The starting design was a nanobody (VHH) modelled against a carboxypeptidase regulatory-like domain-containing protein from Pirellulaceae. All structures and substitution effects described here were computed, not measured. Residues are numbered sequentially along each chain, not by an antibody scheme.

Target sequence: MGTIFSRTAALAAVIGCLGLMGCQGEPTLPTEYVEGVVTLDGSPVEGASVTFVPVDMTTGISAVGTTDANGVYKLTATQGVDDKMPAPEAGAMPGDYVVTIRKVEAADYVSREEAEAQGIKPTEYAPGQEPKPKYIVPKKYLNPSSTDLKVTVKEGKNDIPFDLKSK

Starting nanobody: EVQLVESGGGVVQPGGSLRLSCAASGSISNPAITAWYRQAPGKQRELVALILNGGWTNSADSVKGRFTISRVNAKDTVYLQMNSLRPEDTALYYCYMVGFRGLPVVQYWGQGTLVTVSS

The predicted pose of the binder on its target:
Amino acid sequence: MGTIFSRTAALAAVIGCLGLMGCQGEPTLPTEYVEGVVTLDGSPVEGASVTFVPVDMTTGISAVGTTDANGVYKLTATQGVDDKMPAPEAGAMPGDYVVTIRKVEAADYVSREEAEAQGIKPTEYAPGQEPKPKYIVPKKYLNPSSTDLKVTVKEGKNDIPFDLKSK
Amino acid sequence: EVQLVESGGGVVQPGGSLRLSCAASGSISNPAITAWYRQAPGKQRELVALILNGGWTNSADSVKGRFTISRVNAKDTVYLQMNSLRPEDTALYYCYMVGFRGLPVVQYWGQGTLVTVSS
């Protein structure tokens, strides 16, 4: 039982992955799987928004994810081919990214400026009693211009943790 | 079902201005990405400008300094202010948003609003 056909067929089933051609009846982005854990001062951060912003915005595609109860995020690219989205959690294009991470507990109120724009009565608070958003993840990680998180997505599976610091 | 509705397109002379608006028909809580795309006849759809959920904005080099994206959070409304318009800005302009519904990424596209720049 050492026929070349048997080994070629097994190798073709593995290498050829004819299922790839059969499973890809339409073009898809060549994304690579990306996951990781977000921690803040060593503790997992649940419900954070993670955005991979390509360094070259003219040719790159952003990818996004949210962290689960264990702080795990998985990326989905934000654009597909011919308006067809990538499969959920199919990852990001290989390349260089600046990473933003956002988790904010906002007070439930309408600011004075927003209330006036909408023609509704603003909520008044005593001085120093105005609700302010609480940035669970520090603001420095919020925008591409302030974050120091830079990563490269490589071919193959990517495990990219973010160990954030409150100070 | 949430739908994005663009408005503000039209015909304008070179050097003119237009302001596009995009409103969601329902609630999309703090989209991770909000953007304007455009597609000119015979060309691929291209990113024009985007705004991230943290308020950071960026524009394509071809429109930088002329187009400004902005958002009014209380209205879930996004604007594209287009100044110093050129004939090459003629395109169908689409609003685009990426949000989360729990863990799954959800995308929303508008049907587009036509901008024509001609003398």

CDR3 lay across the target's strands and an adjoining loop: binder F100 covered target V64, G65 and T66, while Y96 and V98 met target T78. In CDR2, L52 and W56 rested on the target's N143–P144 loop, and N53 reached target S49 and R102. Framework R45 formed a salt bridge with target D83.

The first candidate combined G55->R in CDR2 with F100->K and L103->W in CDR3, and was predicted to bind far more weakly. No reliable complex emerged. Replacing F100 with a charged residue may have disrupted its packing on the target strand, but the individual effects could not be separated.

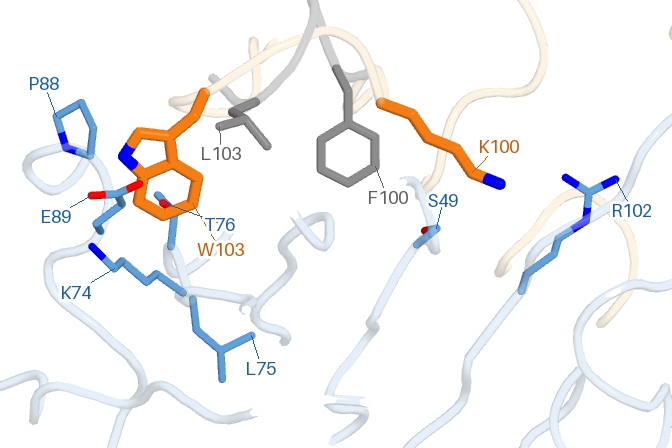
L103->W and F100->K on the earlier pose near target S49, T76, P88 and R102, with old side chains gray, new ones orange and target residues blue. Only one of the repeated predictions is pictured each time, with dashes for its possible hydrogen bonds; only those that persist from model to model count as bonds in the text.

F100->M underperformed the starting design in silico. Methionine stayed against target G65 and T66 and reached S49, but lost V64. A flexible chain probably covered this stretch of strand less well than a flat ring.

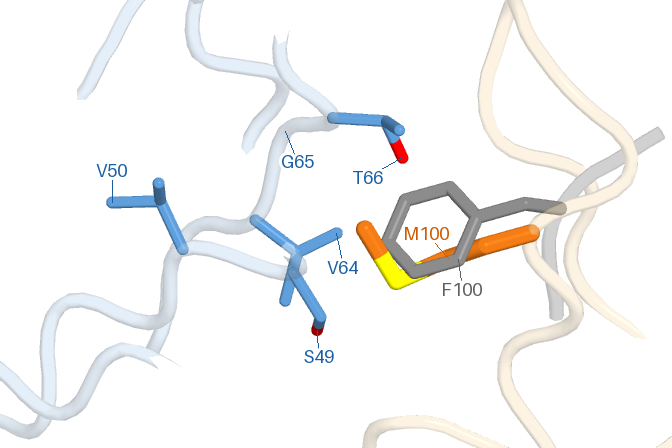
F100->M with target S49, V64, G65 and T66.

G99->R in CDR3 produced a large predicted loss. G99 had made no consistent target contact, yet the variant could not be placed with confidence. The loop may have needed glycine's small size or backbone freedom to position neighbouring V98 and F100.

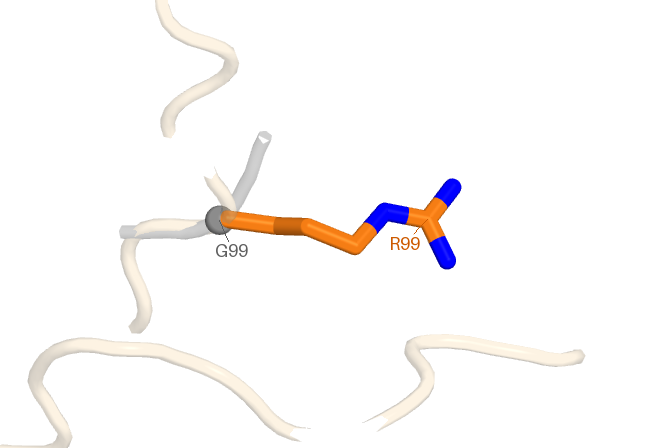
G99->R on the earlier pose, with no target residue close enough to draw.

L103->G was predicted to boost binding and became the current lead. Leucine had pressed against target T66 and D68, whereas glycine only grazed T66. Binder V105 now reached target M85, and binder Q107 hydrogen-bonded to the backbone of target D83. Removing a hydrophobic group from a polar, acidic spot may have let CDR3 settle more favorably.

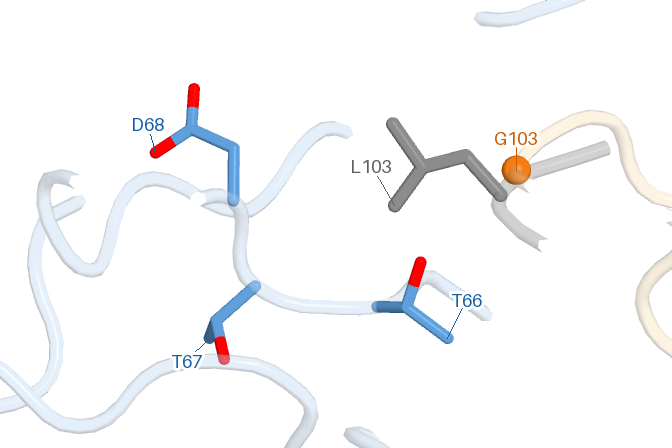
L103->G with target T66, T67 and D68.

L52->I, G54->I and V98->Q together fell far below the current lead in silico, leaving no dependable binding mode. L52 had rested on target P144, G54 had skimmed target R102, L142 and N143, and V98 had met target T78. Crowding in CDR2 and added polarity in CDR3 were both plausible causes.

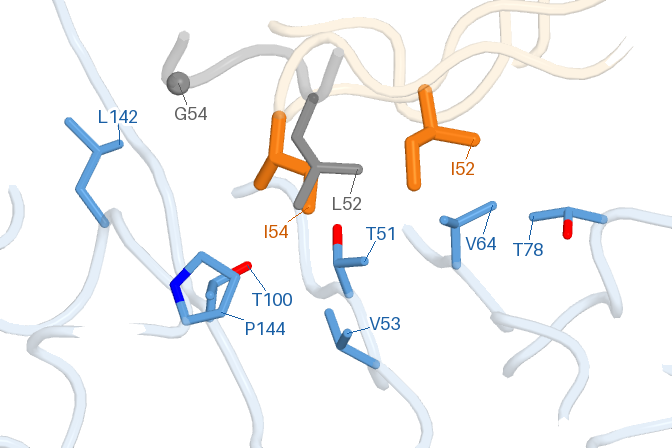
G54->I and L52->I with target residues including V53, L142 and P144.

The combination W56->F, V98->A and G99->L was predicted to diminish binding sharply, and its position on the target was uncertain. It shrank the side chains facing target N143, P144 and T78 while enlarging position 99. The result was consistent with a need for glycine there, although it did not isolate that effect.

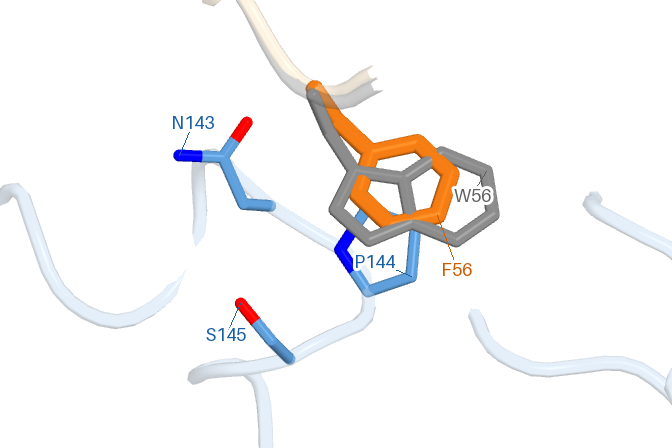
W56->F on the earlier pose, with target N143, P144 and S145.

For F100->Y, the predicted effect was negative. Tyrosine kept the packing on target V64, G65 and T66 and added hydrogen bonds to S49 and the G65 backbone, so the contacts alone did not explain the loss. Those bonds may not have repaid the cost of removing water from the hydroxyl.

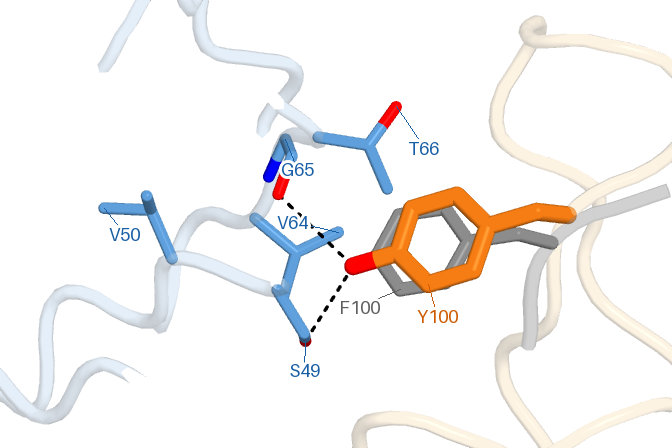
F100->Y with target S49, V64, G65 and T66.

V105->L in CDR3 was predicted to bind more tightly and was carried forward. Leucine retained valine's contacts with target V64, T76 and M85 and extended to T78. Binder P104 also came to rest on target P88, although binder I33 lost target V64. The longer side chain appeared to fill this largely nonpolar patch more completely.

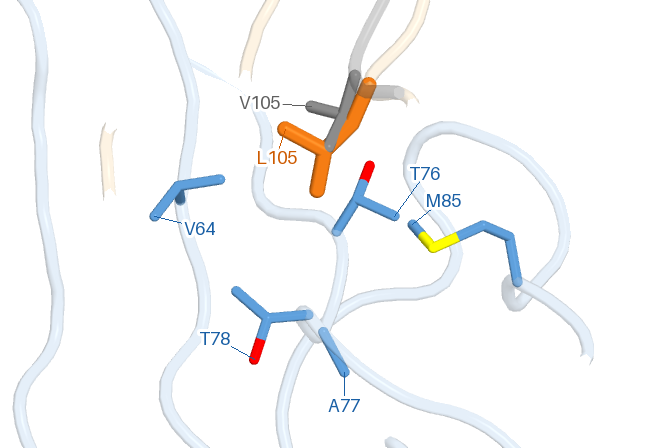
V105->L with target V64, T76, T78 and M85, the old binder laid onto the new pose.

The next candidate carried N53->E and N58->W in CDR2 and Q107->G in CDR3. It outperformed the current lead in silico and replaced it. E53 preserved the hydrogen bond to target S49 and added a salt bridge with R102, pairing opposite charges. W58 lay against target M57 and T58, where asparagine had only brushed M57.

G107 gave up the hydrogen bond to target D83 and most of the contact with M85, while binder I33 gained packing on target T78. The salt bridge and the broader aromatic surface were both plausible contributors, but no single substitution could be credited.

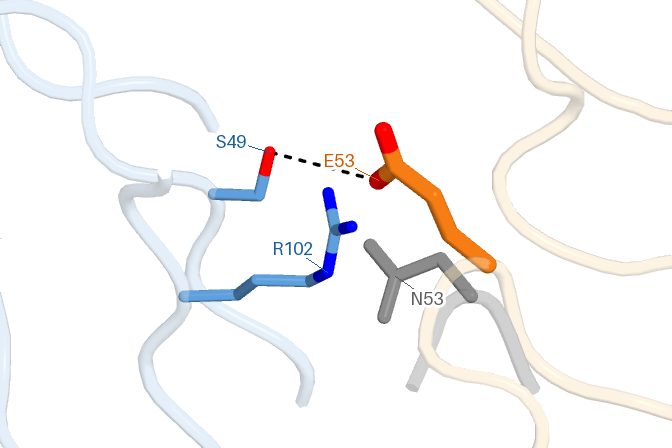
N53->E with target S49 and R102.

Y96->G gave a predicted loss. Tyrosine, at the base of CDR3, had hydrogen-bonded to the backbone of target T78, and glycine had no lasting contact. Deleting the ring probably removed an anchor and may also have loosened the loop.

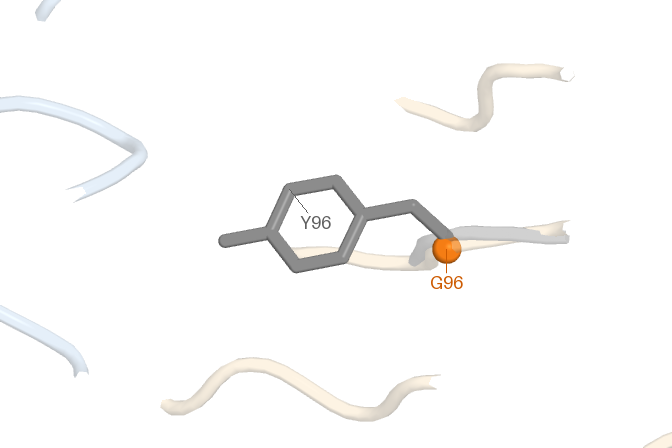
Y96->G, the old binder laid onto the new pose, with no target residue close enough to draw.

I33->L in CDR1 left predicted binding essentially unchanged and was not retained. Firm contact with target T78 gave way to glancing contact with S62 and T78, suggesting that the exact shape of this aliphatic side chain mattered little.

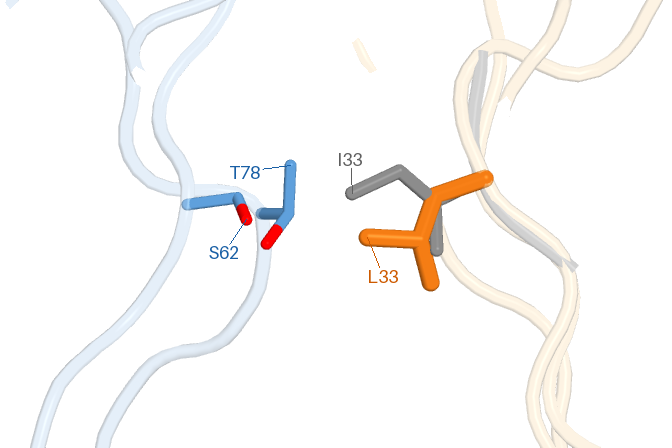
I33->L with target S62 and T78.

I33->M, L50->D and P104->I, spread across all three CDRs, were together predicted to bind much more weakly. The variant had no well-defined placement. The original residues had contacted target T78, M57 and P88, respectively. A carboxylate beside nonpolar M57, or the loss of proline's rigidity in CDR3, could have been responsible.

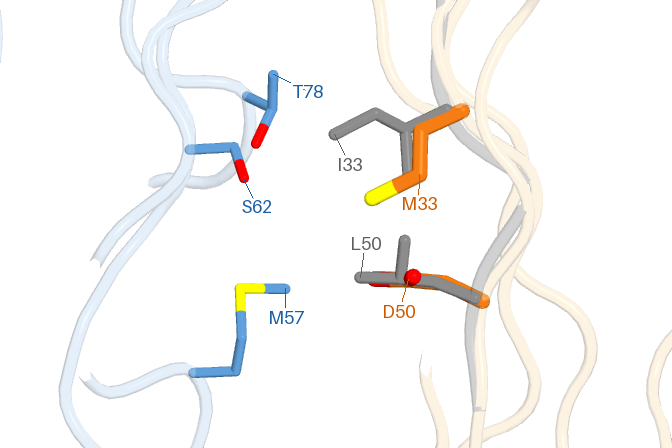
I33->M and L50->D on the earlier pose, with target M57, S62 and T78.

V98->L had a strongly negative predicted effect. Leucine contacted target T78 and M85 just as valine had, but binder P104 lost target P88 and binder L105 lost target T78. The site seemed closely fitted to valine, with a longer side chain displacing the rest of CDR3.

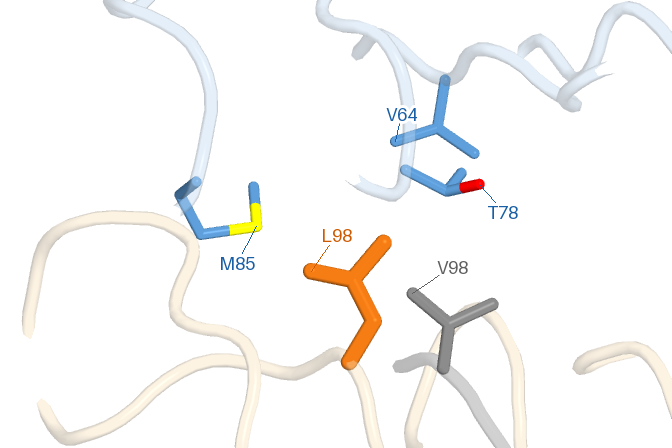
V98->L with target V64, T78 and M85.

W56->D in CDR2 underperformed in silico. Aspartate remained against target N143 and P144 and formed hydrogen bonds with N143 and S145. Binder G54 also gained a backbone hydrogen bond to target N143, while binder V98 lost target M85. These exposed polar contacts were probably worth less than the broad face of tryptophan against proline.

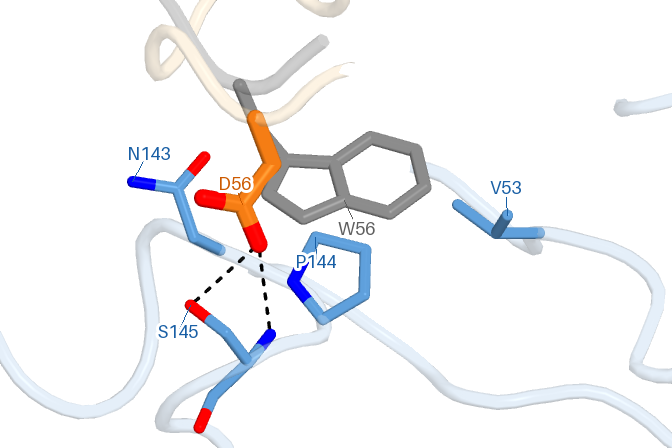
W56->D with target V53, N143, P144 and S145.

G54->E was neutral in silico, so the current lead kept its glycine. Glutamate turned marginal contacts with target L142 and N143 into closer packing, and binder W56 gained a hydrogen bond to target S145. No salt bridge formed with nearby target R102. The position evidently had room for a side chain but gained little from this one.

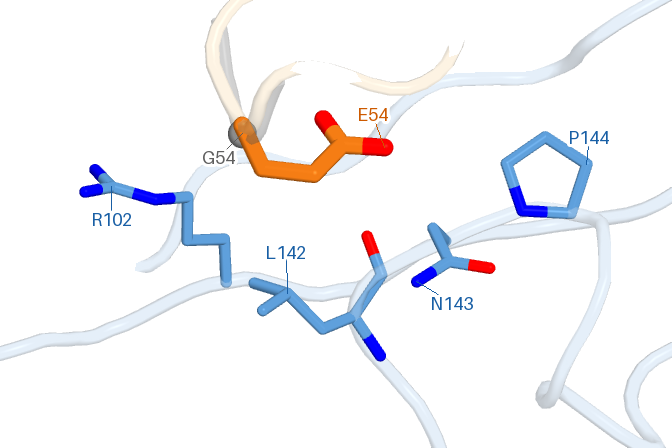
G54->E with target R102, L142, N143 and P144.

V98->Q on its own was predicted to diminish binding severely, and no credible complex was obtained. A longer, polar side chain was presumably ill suited to the space valine had occupied against target T78 and M85. This substitution could thus have accounted for the earlier loss in combination with L52->I and G54->I, whose own effects remained unknown.

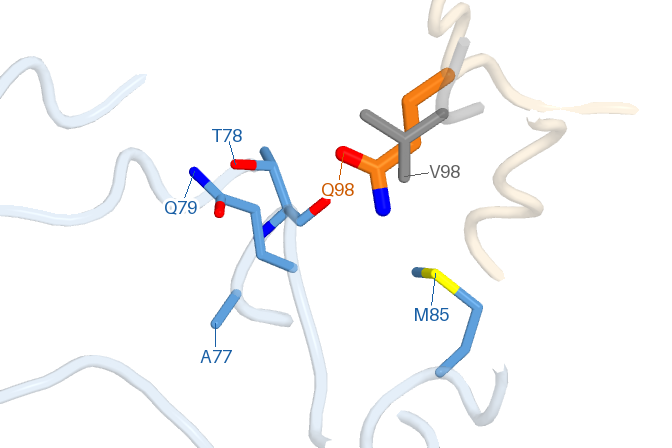
V98->Q with target A77, T78, Q79 and M85.

The best design overall carried N53->E, N58->W, L103->G, V105->L and Q107->G. It was predicted to bind far more tightly than the starting nanobody, and its interface was modelled with confidence.

Final nanobody: EVQLVESGGGVVQPGGSLRLSCAASGSISNPAITAWYRQAPGKQRELVALILEGGWTWSADSVKGRFTISRVNAKDTVYLQMNSLRPEDTALYYCYMVGFRGGPLVGYWGQGTLVTVSS

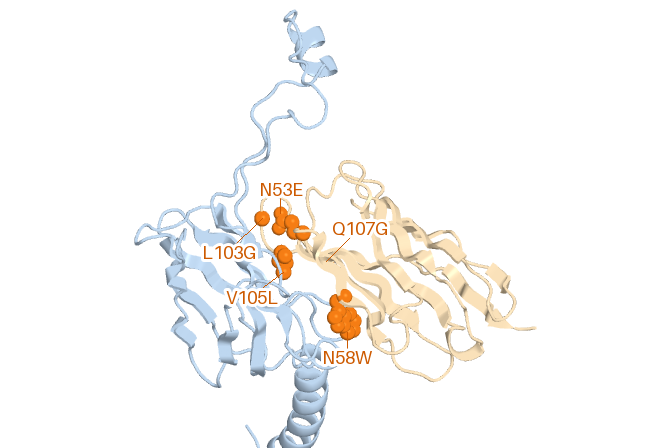
The whole final complex, with the target pale blue, the binder pale orange and side chains that differ from the start as orange spheres.

Taken together, the predictions favored a closely fitted, mostly nonpolar CDR3 over target V64, G65, T76, T78 and M85. This meant compact valine at binder position 98, phenylalanine at 100 and the longer leucine at 105, with Y96 bonding to the target T78 backbone. Glycine was preferred at 99 and at 103, the latter near polar target T66 and D68.

In CDR2, the predictions favored tryptophan at 56 against target N143 and P144. Glutamate at 53, facing target R102, and tryptophan at 58, on target M57, were supported only as a set with G107. Binder L50, L52 and P104 and the R45 salt bridge to target D83 persisted but were never tested individually, while positions 33 and 54 tolerated some change. The changes to avoid, by these predictions, were lengthening residue 98, adding bulk at 99, and giving up the aromatic side chains at 56, 96 or 100. Extra hydrogen bonds at 56 and 100 did not improve predicted binding.